# Minibinder mutants against adenosylcobinamide kinase

The target is adenosylcobinamide kinase from candidate phyla bacteria.

Target sequence: MASSLFILGGARSGKSRFAVAGLSARARVVYIATAEPGDEDMAARIARHQAERPPHWSTVEAPLDLVPRLSEALGAADTVVVDCLTLWVANLLLRGESDEAILKQADAVAALLVAPAAEVRVVSNETGLGVHPPTADGLRFRDALGLVNQRIAAAAARVVLMVAGLPHMVKDTPSRSVLGGPSLQAP

Starting binder: GRVSPAPRRRRYFLALFIALYILELYDDDDIGLGVEFDAEGNIPSIYLTSKSREAARRTLERMLRAL

In silico complex, binder last:
Amino acid sequence: MASSLFILGGARSGKSRFAVAGLSARARVVYIATAEPGDEDMAARIARHQAERPPHWSTVEAPLDLVPRLSEALGAADTVVVDCLTLWVANLLLRGESDEAILKQADAVAALLVAPAAEVRVVSNETGLGVHPPTADGLRFRDALGLVNQRIAAAAARVVLMVAGLPHMVKDTPSRSVLGGPSLQAP
Amino acid sequence: GRVSPAPRRRRYFLALFIALYILELYDDDDIGLGVEFDAEGNIPSIYLTSKSREAARRTLERMLRAL
């Protein structure tokens, strides 16, 4: 059964490296990037890194439309990596989306992480341990991202906080048994 | 249409602060963030740049001070 992993961390935590760690060379991987290059040198750097990846990997850019692109990728890949929610939320805020509209989209992402169609790893920044932004607009972004992270963490089967390159398991939902049907549990 | 969206200056200000905040959260010292507006000058976007983190920070801080 495919599972979901939510990876949180701060600067230099190793979260992006961890997100792609341990993947089989034969796996079909779709890497969903929420950031786009802003100059030709950066685009060339990205293309060079992409050429070094195994041939069954593909990259999808989804700065705004993460939900439909994630849904499509889960139907086409063995593993999907989303990097990252941080810039996705920033992009939505800059487009003028309300906090309510952003959280509705986060709930849609979360729904895709409950019993996902393929292995999925989602990267985001932990904001409670980082630099406090000095303005009301920065605080709004931090708070919106924090609420998004809560929705995703609640849905993901596993949640890891990266600390100095080491994964600290914050949430680890036990594997479900085929024999553990709902008729054995009363709410 | 939007009658009174955040002014272009206010959205630019928002984009600069968000970019600076996110820049401190990045894992890679060789990747910077920049802010650009669409062709109509209305909607800012945050992009990855080839500048180092330090160079990107200086650029963003200079742009912010110019407001």

Every structure and binding outcome here is a computed prediction, not a measurement.

## 1. Position 17

Does asparagine in place of Phe17 undermine what the starting binder already does well?

No, it improves predicted binding. Phenylalanine rests against the target's Pro134 and Thr135. From the same spot on the binder's first helix, asparagine touches Thr135 and hydrogen-bonds to Asp137, suggesting that a polar group suits this patch. This mutant becomes the current lead.

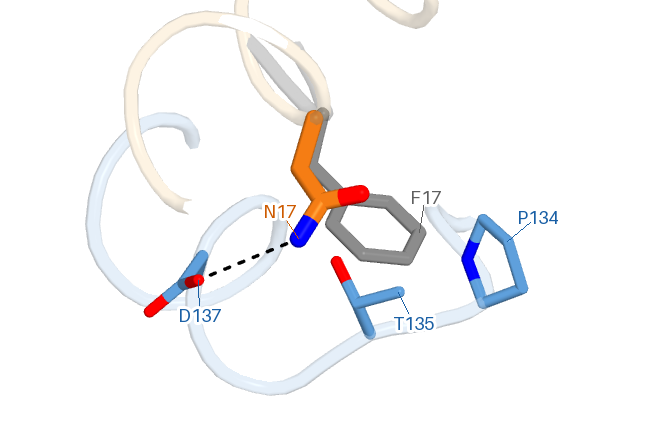
Asparagine (orange) in place of Phe17 (gray), with target Pro134, Thr135 and Asp137 (blue). These views use one predicted model apiece and draw its polar contacts as dashes; the text goes by what most predictions agree on, which may be fewer bonds.

## 2. Position 15

Suppose the binder has glutamate in place of Ala15. What happens to binding?

It probably weakens greatly, and the mutation is dropped. This first-helix alanine sits against the target's Leu94. The mutant has no reliable modelled placement, but a larger, charged side chain plausibly fits poorly against that hydrophobic residue.

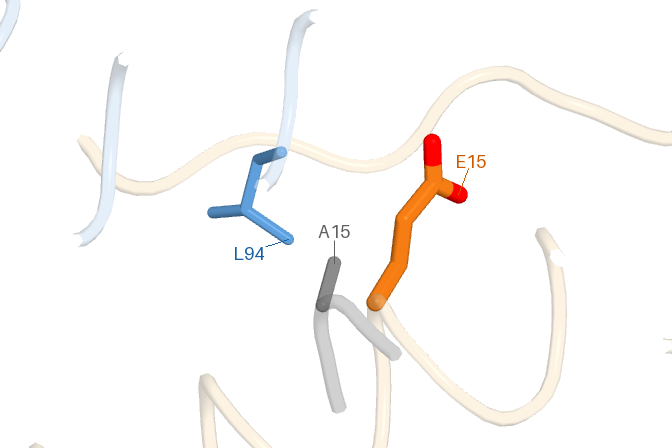
Glutamate in place of Ala15, with target Leu94.

## 3. Position 21

Is methionine in place of Tyr21 a gain, a loss or neutral for binding?

Neutral, by prediction. This first-helix tyrosine meets the target's Thr127, Pro133, Phe141 and Arg142. Flexible methionine keeps those neighbours and adds Gly138, apparently standing in for the ring, while binder Asp27 loses a hydrogen bond to target Lys15. Tyrosine stays.

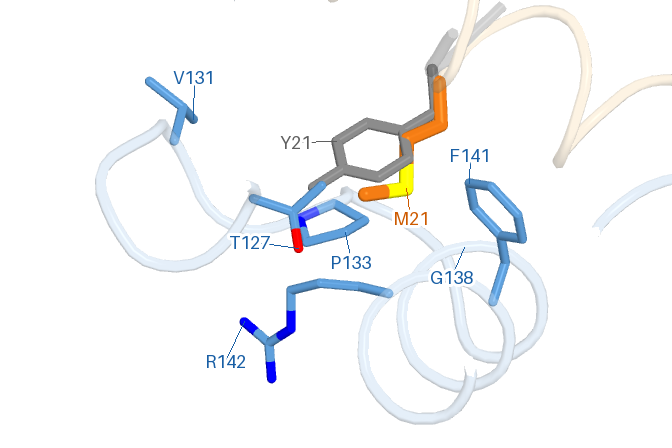
Methionine in place of Tyr21, with target Thr127, Pro133, Gly138, Phe141 and Arg142.

## 4. Position 21

Does leucine in place of Tyr21 undermine the current lead?

No, its predicted binding keeps pace. The shorter leucine holds the target's Pro133 and Phe141 but loses Thr127 and Arg142, so the hydrophobic contacts may be enough. Tyrosine is retained.

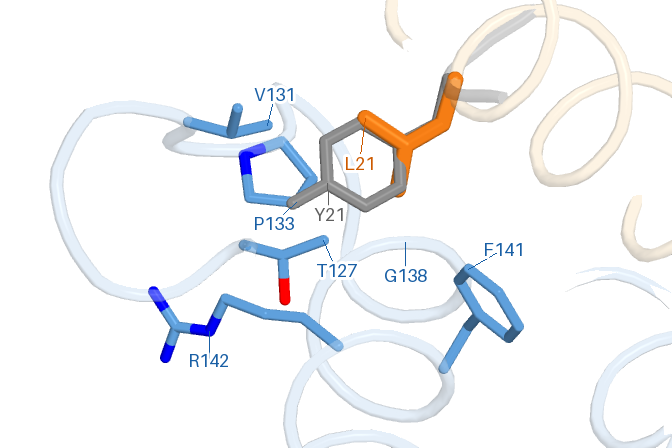
Leucine in place of Tyr21, with target Thr127, Pro133, Phe141 and Arg142.

## 5. Position 47

Suppose lysine is introduced in place of Tyr47. How does binding respond?

It is predicted to improve. On the binder's second strand, either residue lies along the target's Glu36, Pro37 and Gly38. Lysine adds a salt bridge to Glu36, which probably explains the gain, even though binder Asp27 loses its hydrogen bond to target Lys15. Lys47 joins the current lead.

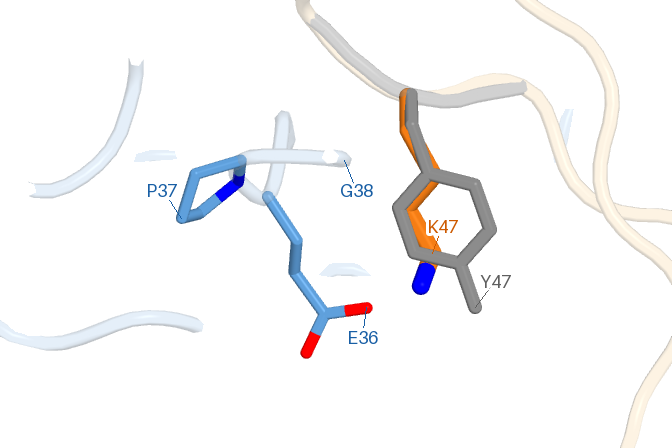
Lysine in place of Tyr47, with target Glu36, Pro37 and Gly38.

## 6. Positions 36 and 44

Is a binder with serine in place of Glu36 and tyrosine in place of Pro44 a gain, a loss or neutral?

A predicted loss. On the first strand, serine gives up a faint contact with target Gly38. On the second, proline grazes target Leu94, whereas tyrosine reaches Leu64 and Arg95.

Nearby, binder Leu14 and Ile43 lose target Leu94 and Arg95 respectively, while binder Asn17 and Ile18 gain target Asp137 and Leu93. The bulky ring may disturb the fit, but neither mutation is tested alone. Both are dropped.

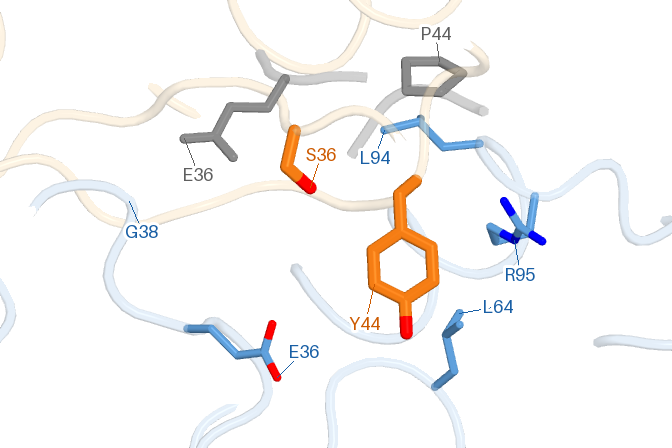
Serine in place of binder Glu36 and tyrosine in place of Pro44, with target Gly38, Leu64, Leu94 and Arg95.

## 7. Position 14

Does valine in place of Leu14 set the current lead back?

No, modelled binding holds level. In the first helix, leucine spans the target's Leu94 and Asp137, while the smaller valine reaches only Asp137. Binder Lys47 also loses target Pro37, but binder Asp27 gains a hydrogen bond to target Gly14, perhaps compensating. Valine is not adopted.

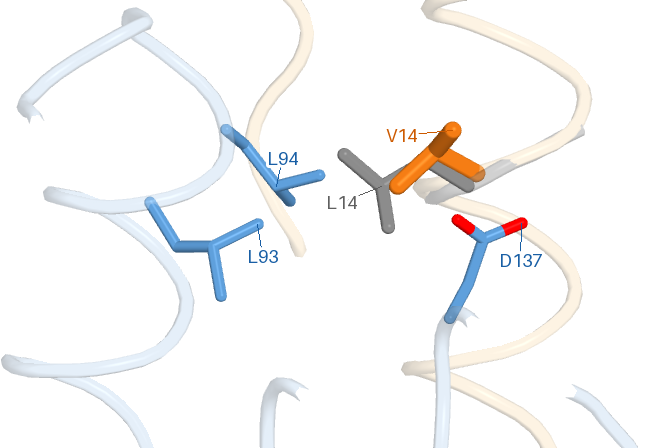
Valine in place of Leu14, with target Leu93, Leu94 and Asp137.

## 8. Positions 22 and 25

Suppose the binder carries arginine in place of both Ile22 and Leu25. What happens to binding?

It is expected to weaken sharply. In the first helix, Ile22 nestles against the target's Thr86, Leu87 and Phe141. Leu25 touches target Thr127 and Asn125, hydrogen-bonding to the latter through its backbone. The mutant cannot be placed with confidence. Burying long, charged side chains is a likely cause, though either mutation could be responsible. Neither is kept.

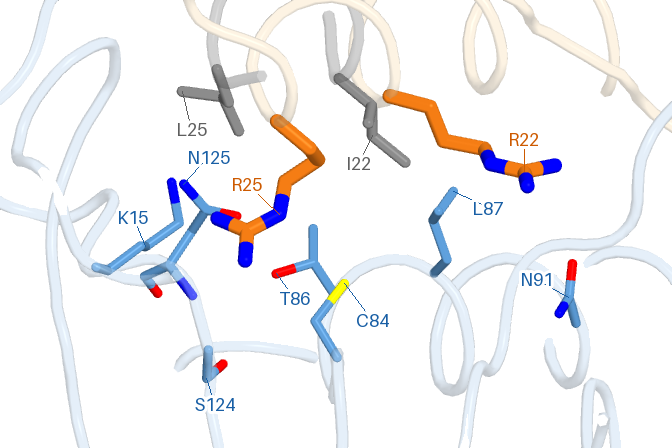
Arginine in place of Ile22 and Leu25, laid onto the earlier pose, with target Lys15, Thr86, Leu87 and Asn125.

## 9. Position 58

Does glutamate in place of Arg58 count as a gain, a loss or neutral?

Neutral, as computed. Neither residue makes lasting contact with the target from this second-helix position, which probably explains why reversing the charge matters little. Arginine stays.

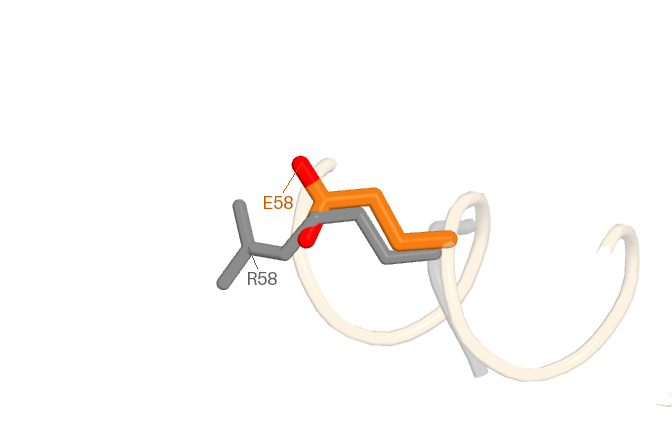
Glutamate in place of Arg58, with no target residue close enough to draw.

## 10. Position 29

Does lysine in place of Asp29 undermine what the current lead does well?

No, it keeps pace in the prediction. This loop aspartate forms a salt bridge with the target's Arg12, which lysine only brushes. The backbone of binder Asp27 gains a hydrogen bond to that arginine, possibly offsetting the loss. Aspartate remains.

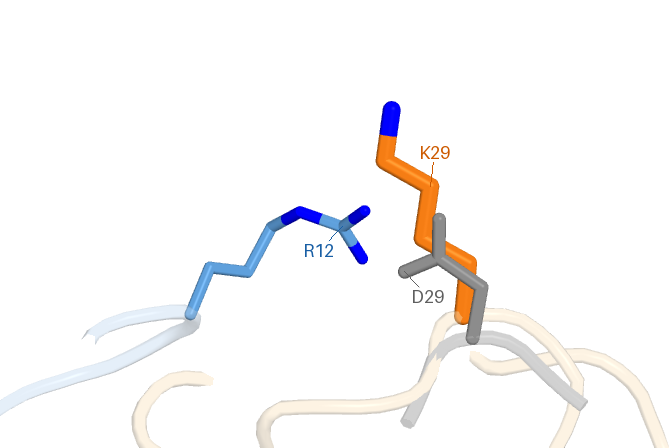
Lysine in place of Asp29, with target Arg12.

## 11. Positions 12 and 21

Suppose the binder has leucine in place of Tyr12 and phenylalanine in place of Tyr21. How does binding change?

Very little, by prediction. Position 12 in the first helix has no stable target contact either way. Phenylalanine preserves Tyr21's contacts with target Thr127, Pro133, Phe141 and Arg142, suggesting the hydroxyl is dispensable. Neither mutation is carried forward.

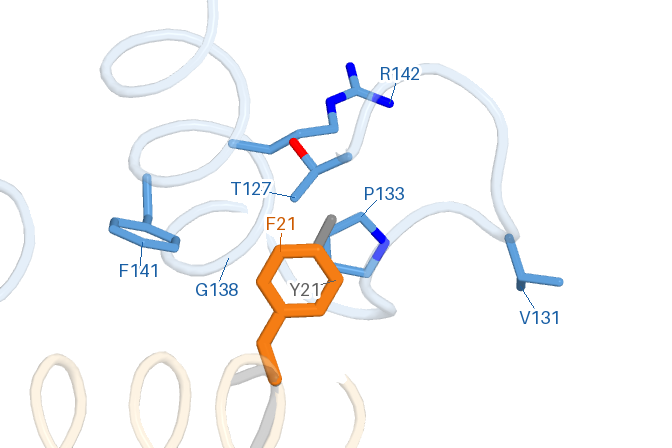
Phenylalanine in place of Tyr21, with target Thr127, Pro133, Phe141 and Arg142.

## 12. Position 29

Is tryptophan in place of Asp29 a gain, a loss or neutral?

The prediction is neutral. The large ring trades the salt bridge with target Arg12 for packing against Met42 and Arg45, while binder Arg10 loses its salt bridge to target Asp137. The new packing may balance the lost charge pairs. The current lead stands.

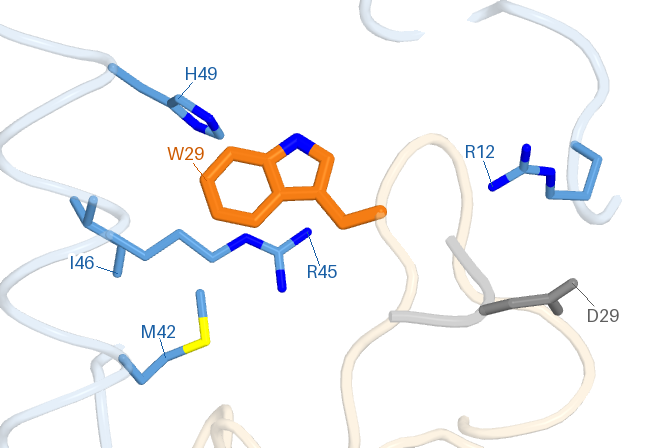
Tryptophan in place of Asp29, with the old binder laid onto the new pose beside target Arg12, Met42 and Arg45.

## 13. Position 31

Does valine in place of Ile31 weaken the current lead?

No, computed binding is about the same. Both branched side chains reach the target's Met42 from this binder loop, so isoleucine's extra carbon seems to add little. Isoleucine stays.

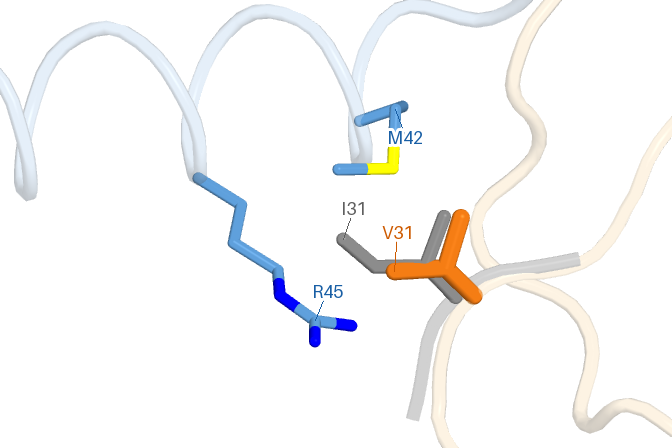
Valine in place of Ile31, with target Met42 and Arg45.

## 14. Position 14

Suppose phenylalanine is introduced in place of Leu14. What becomes of binding?

Little change is expected. The ring keeps the target's Leu94 and Asp137 and adds Leu93. Binder Asn17 gains a hydrogen bond to target Asp137, but binder Ser50 loses one to target Asp39, so the effects may cancel. The mutation is set aside.

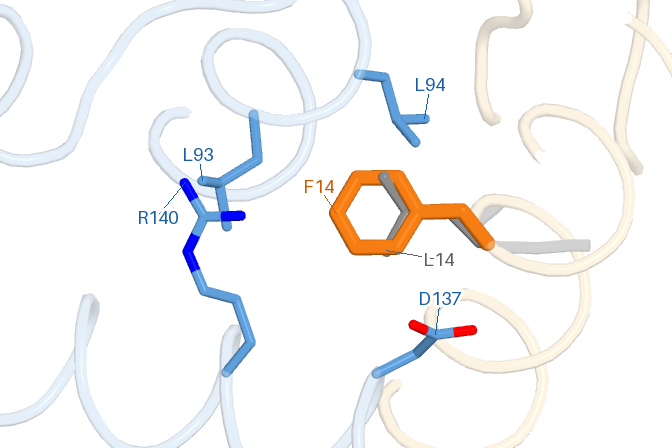
Phenylalanine in place of Leu14, with target Leu93, Leu94 and Asp137.

## 15. Positions 14 and 26

Is arginine in place of Leu14, together with methionine in place of Tyr26, a gain, a loss or neutral?

A predicted gain. Arginine preserves leucine's packing against target Leu94 and Asp137 and adds a salt bridge to Asp137. In the binder's loop, methionine skims target Ala11 and Arg12 as tyrosine does, but loses a faint contact with Leu87. Binder Asp27 also regains its hydrogen bond to target Lys15. The salt bridge is a plausible contributor, though neither mutation is isolated. Both enter the current lead.

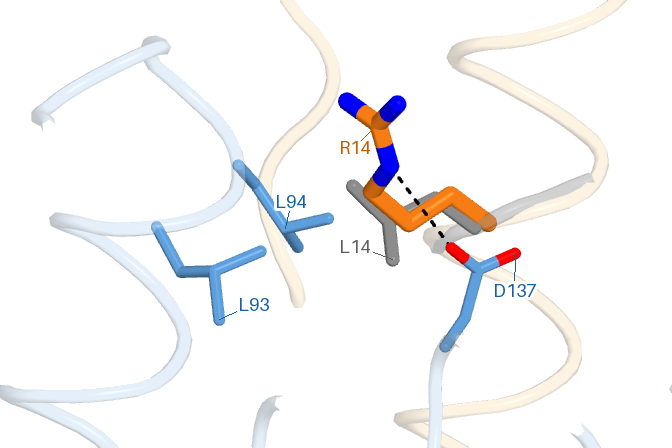
Arginine in place of Leu14, with target Leu93, Leu94 and Asp137.

## 16. Position 27

Does tryptophan in place of Asp27 undermine the current lead?

No, predicted binding keeps pace. This loop aspartate hydrogen-bonds to the backbone of target Arg12, Ser13, Lys15 and Ser16 and forms a salt bridge with Lys15. Tryptophan merely grazes Ala11 and Arg12, and binder Leu25 loses target Lys15 and Thr127. The contacts do not explain why this costs so little. Aspartate is retained.

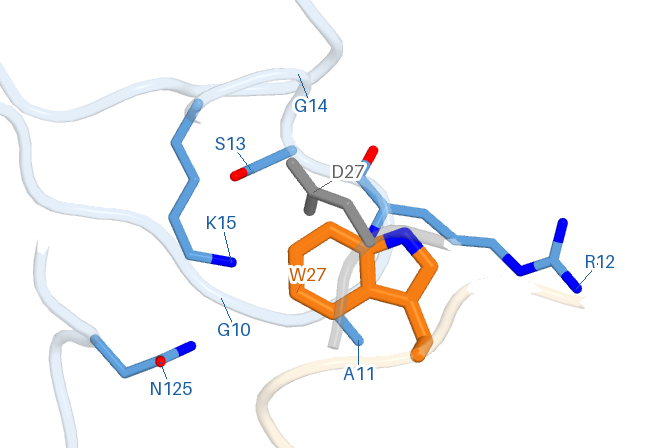
Tryptophan in place of Asp27, with the old binder laid onto the new pose beside target Ala11, Arg12, Ser13 and Lys15.

## 17. Position 7

Suppose the binder has glutamate in place of Pro7. What happens to binding?

It is predicted to improve. Neither residue steadily touches the target, so direct contacts offer no explanation. Elsewhere, binder Ile46 gains packing against target Leu87 and a backbone hydrogen bond to Asn91. Replacing proline in the first helix may subtly change how the binder sits. Glu7 is kept.

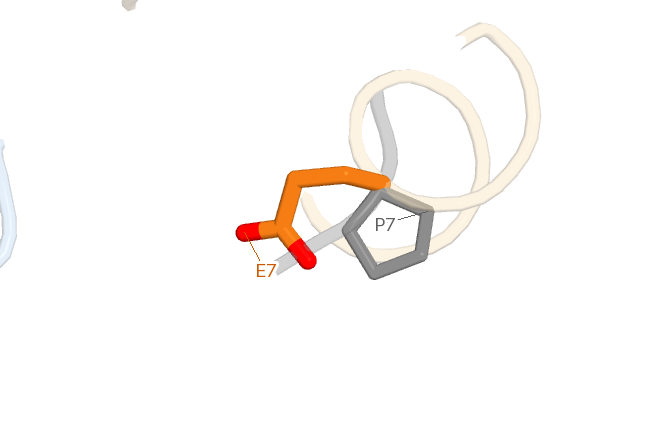
Glutamate in place of Pro7, with no target residue close enough to draw.

## What does this target want from a binder?

The best design overall is mutant 17, which combines Glu7, Arg14, Asn17, Met26 and Lys47 and is predicted to bind far better than the start.

Final binder: GRVSPAERRRRYFRALNIALYILELMDDDDIGLGVEFDAEGNIPSIKLTSKSREAARRTLERMLRAL

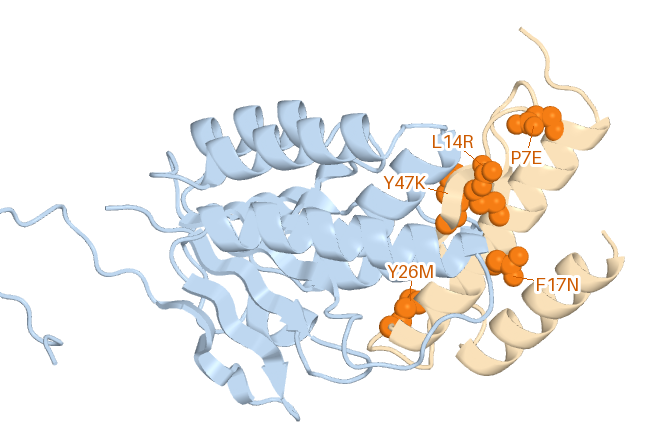
The final complex, with the target pale blue, the binder pale orange and side chains that differ from the start as orange spheres.

The predictions favor a first helix with a hydrophobic face: small Ala15 against target Leu94, and Ile18, Tyr21 and Ile22 around target Phe141. Position 21 accepts aromatic or sizeable aliphatic side chains. Beside that face, they favor polar Asn17 near target Thr135, although its hydrogen bond to Asp137 comes and goes.

They also favor positive side chains opposite the target's acids: Lys47 by target Glu36, and Arg14, tested only alongside Met26, by target Asp137. Binder Leu48 anchors the second strand through backbone hydrogen bonds to target Glu36 and Gly38, and joins binder Ile31 and Ser50 around target Met42. Binder Asp27 and Asp29 pair with target Lys15 and Arg12, yet both tolerate the replacements tried. Away from the interface, glutamate is preferred to proline at position 7.

The predictions argue against glutamate at binder position 15, arginines together at 22 and 25, and serine at 36 combined with tyrosine at 44. Overall, they favor keeping the hydrophobic face uncharged and adding interface charge where an opposite charge can meet it.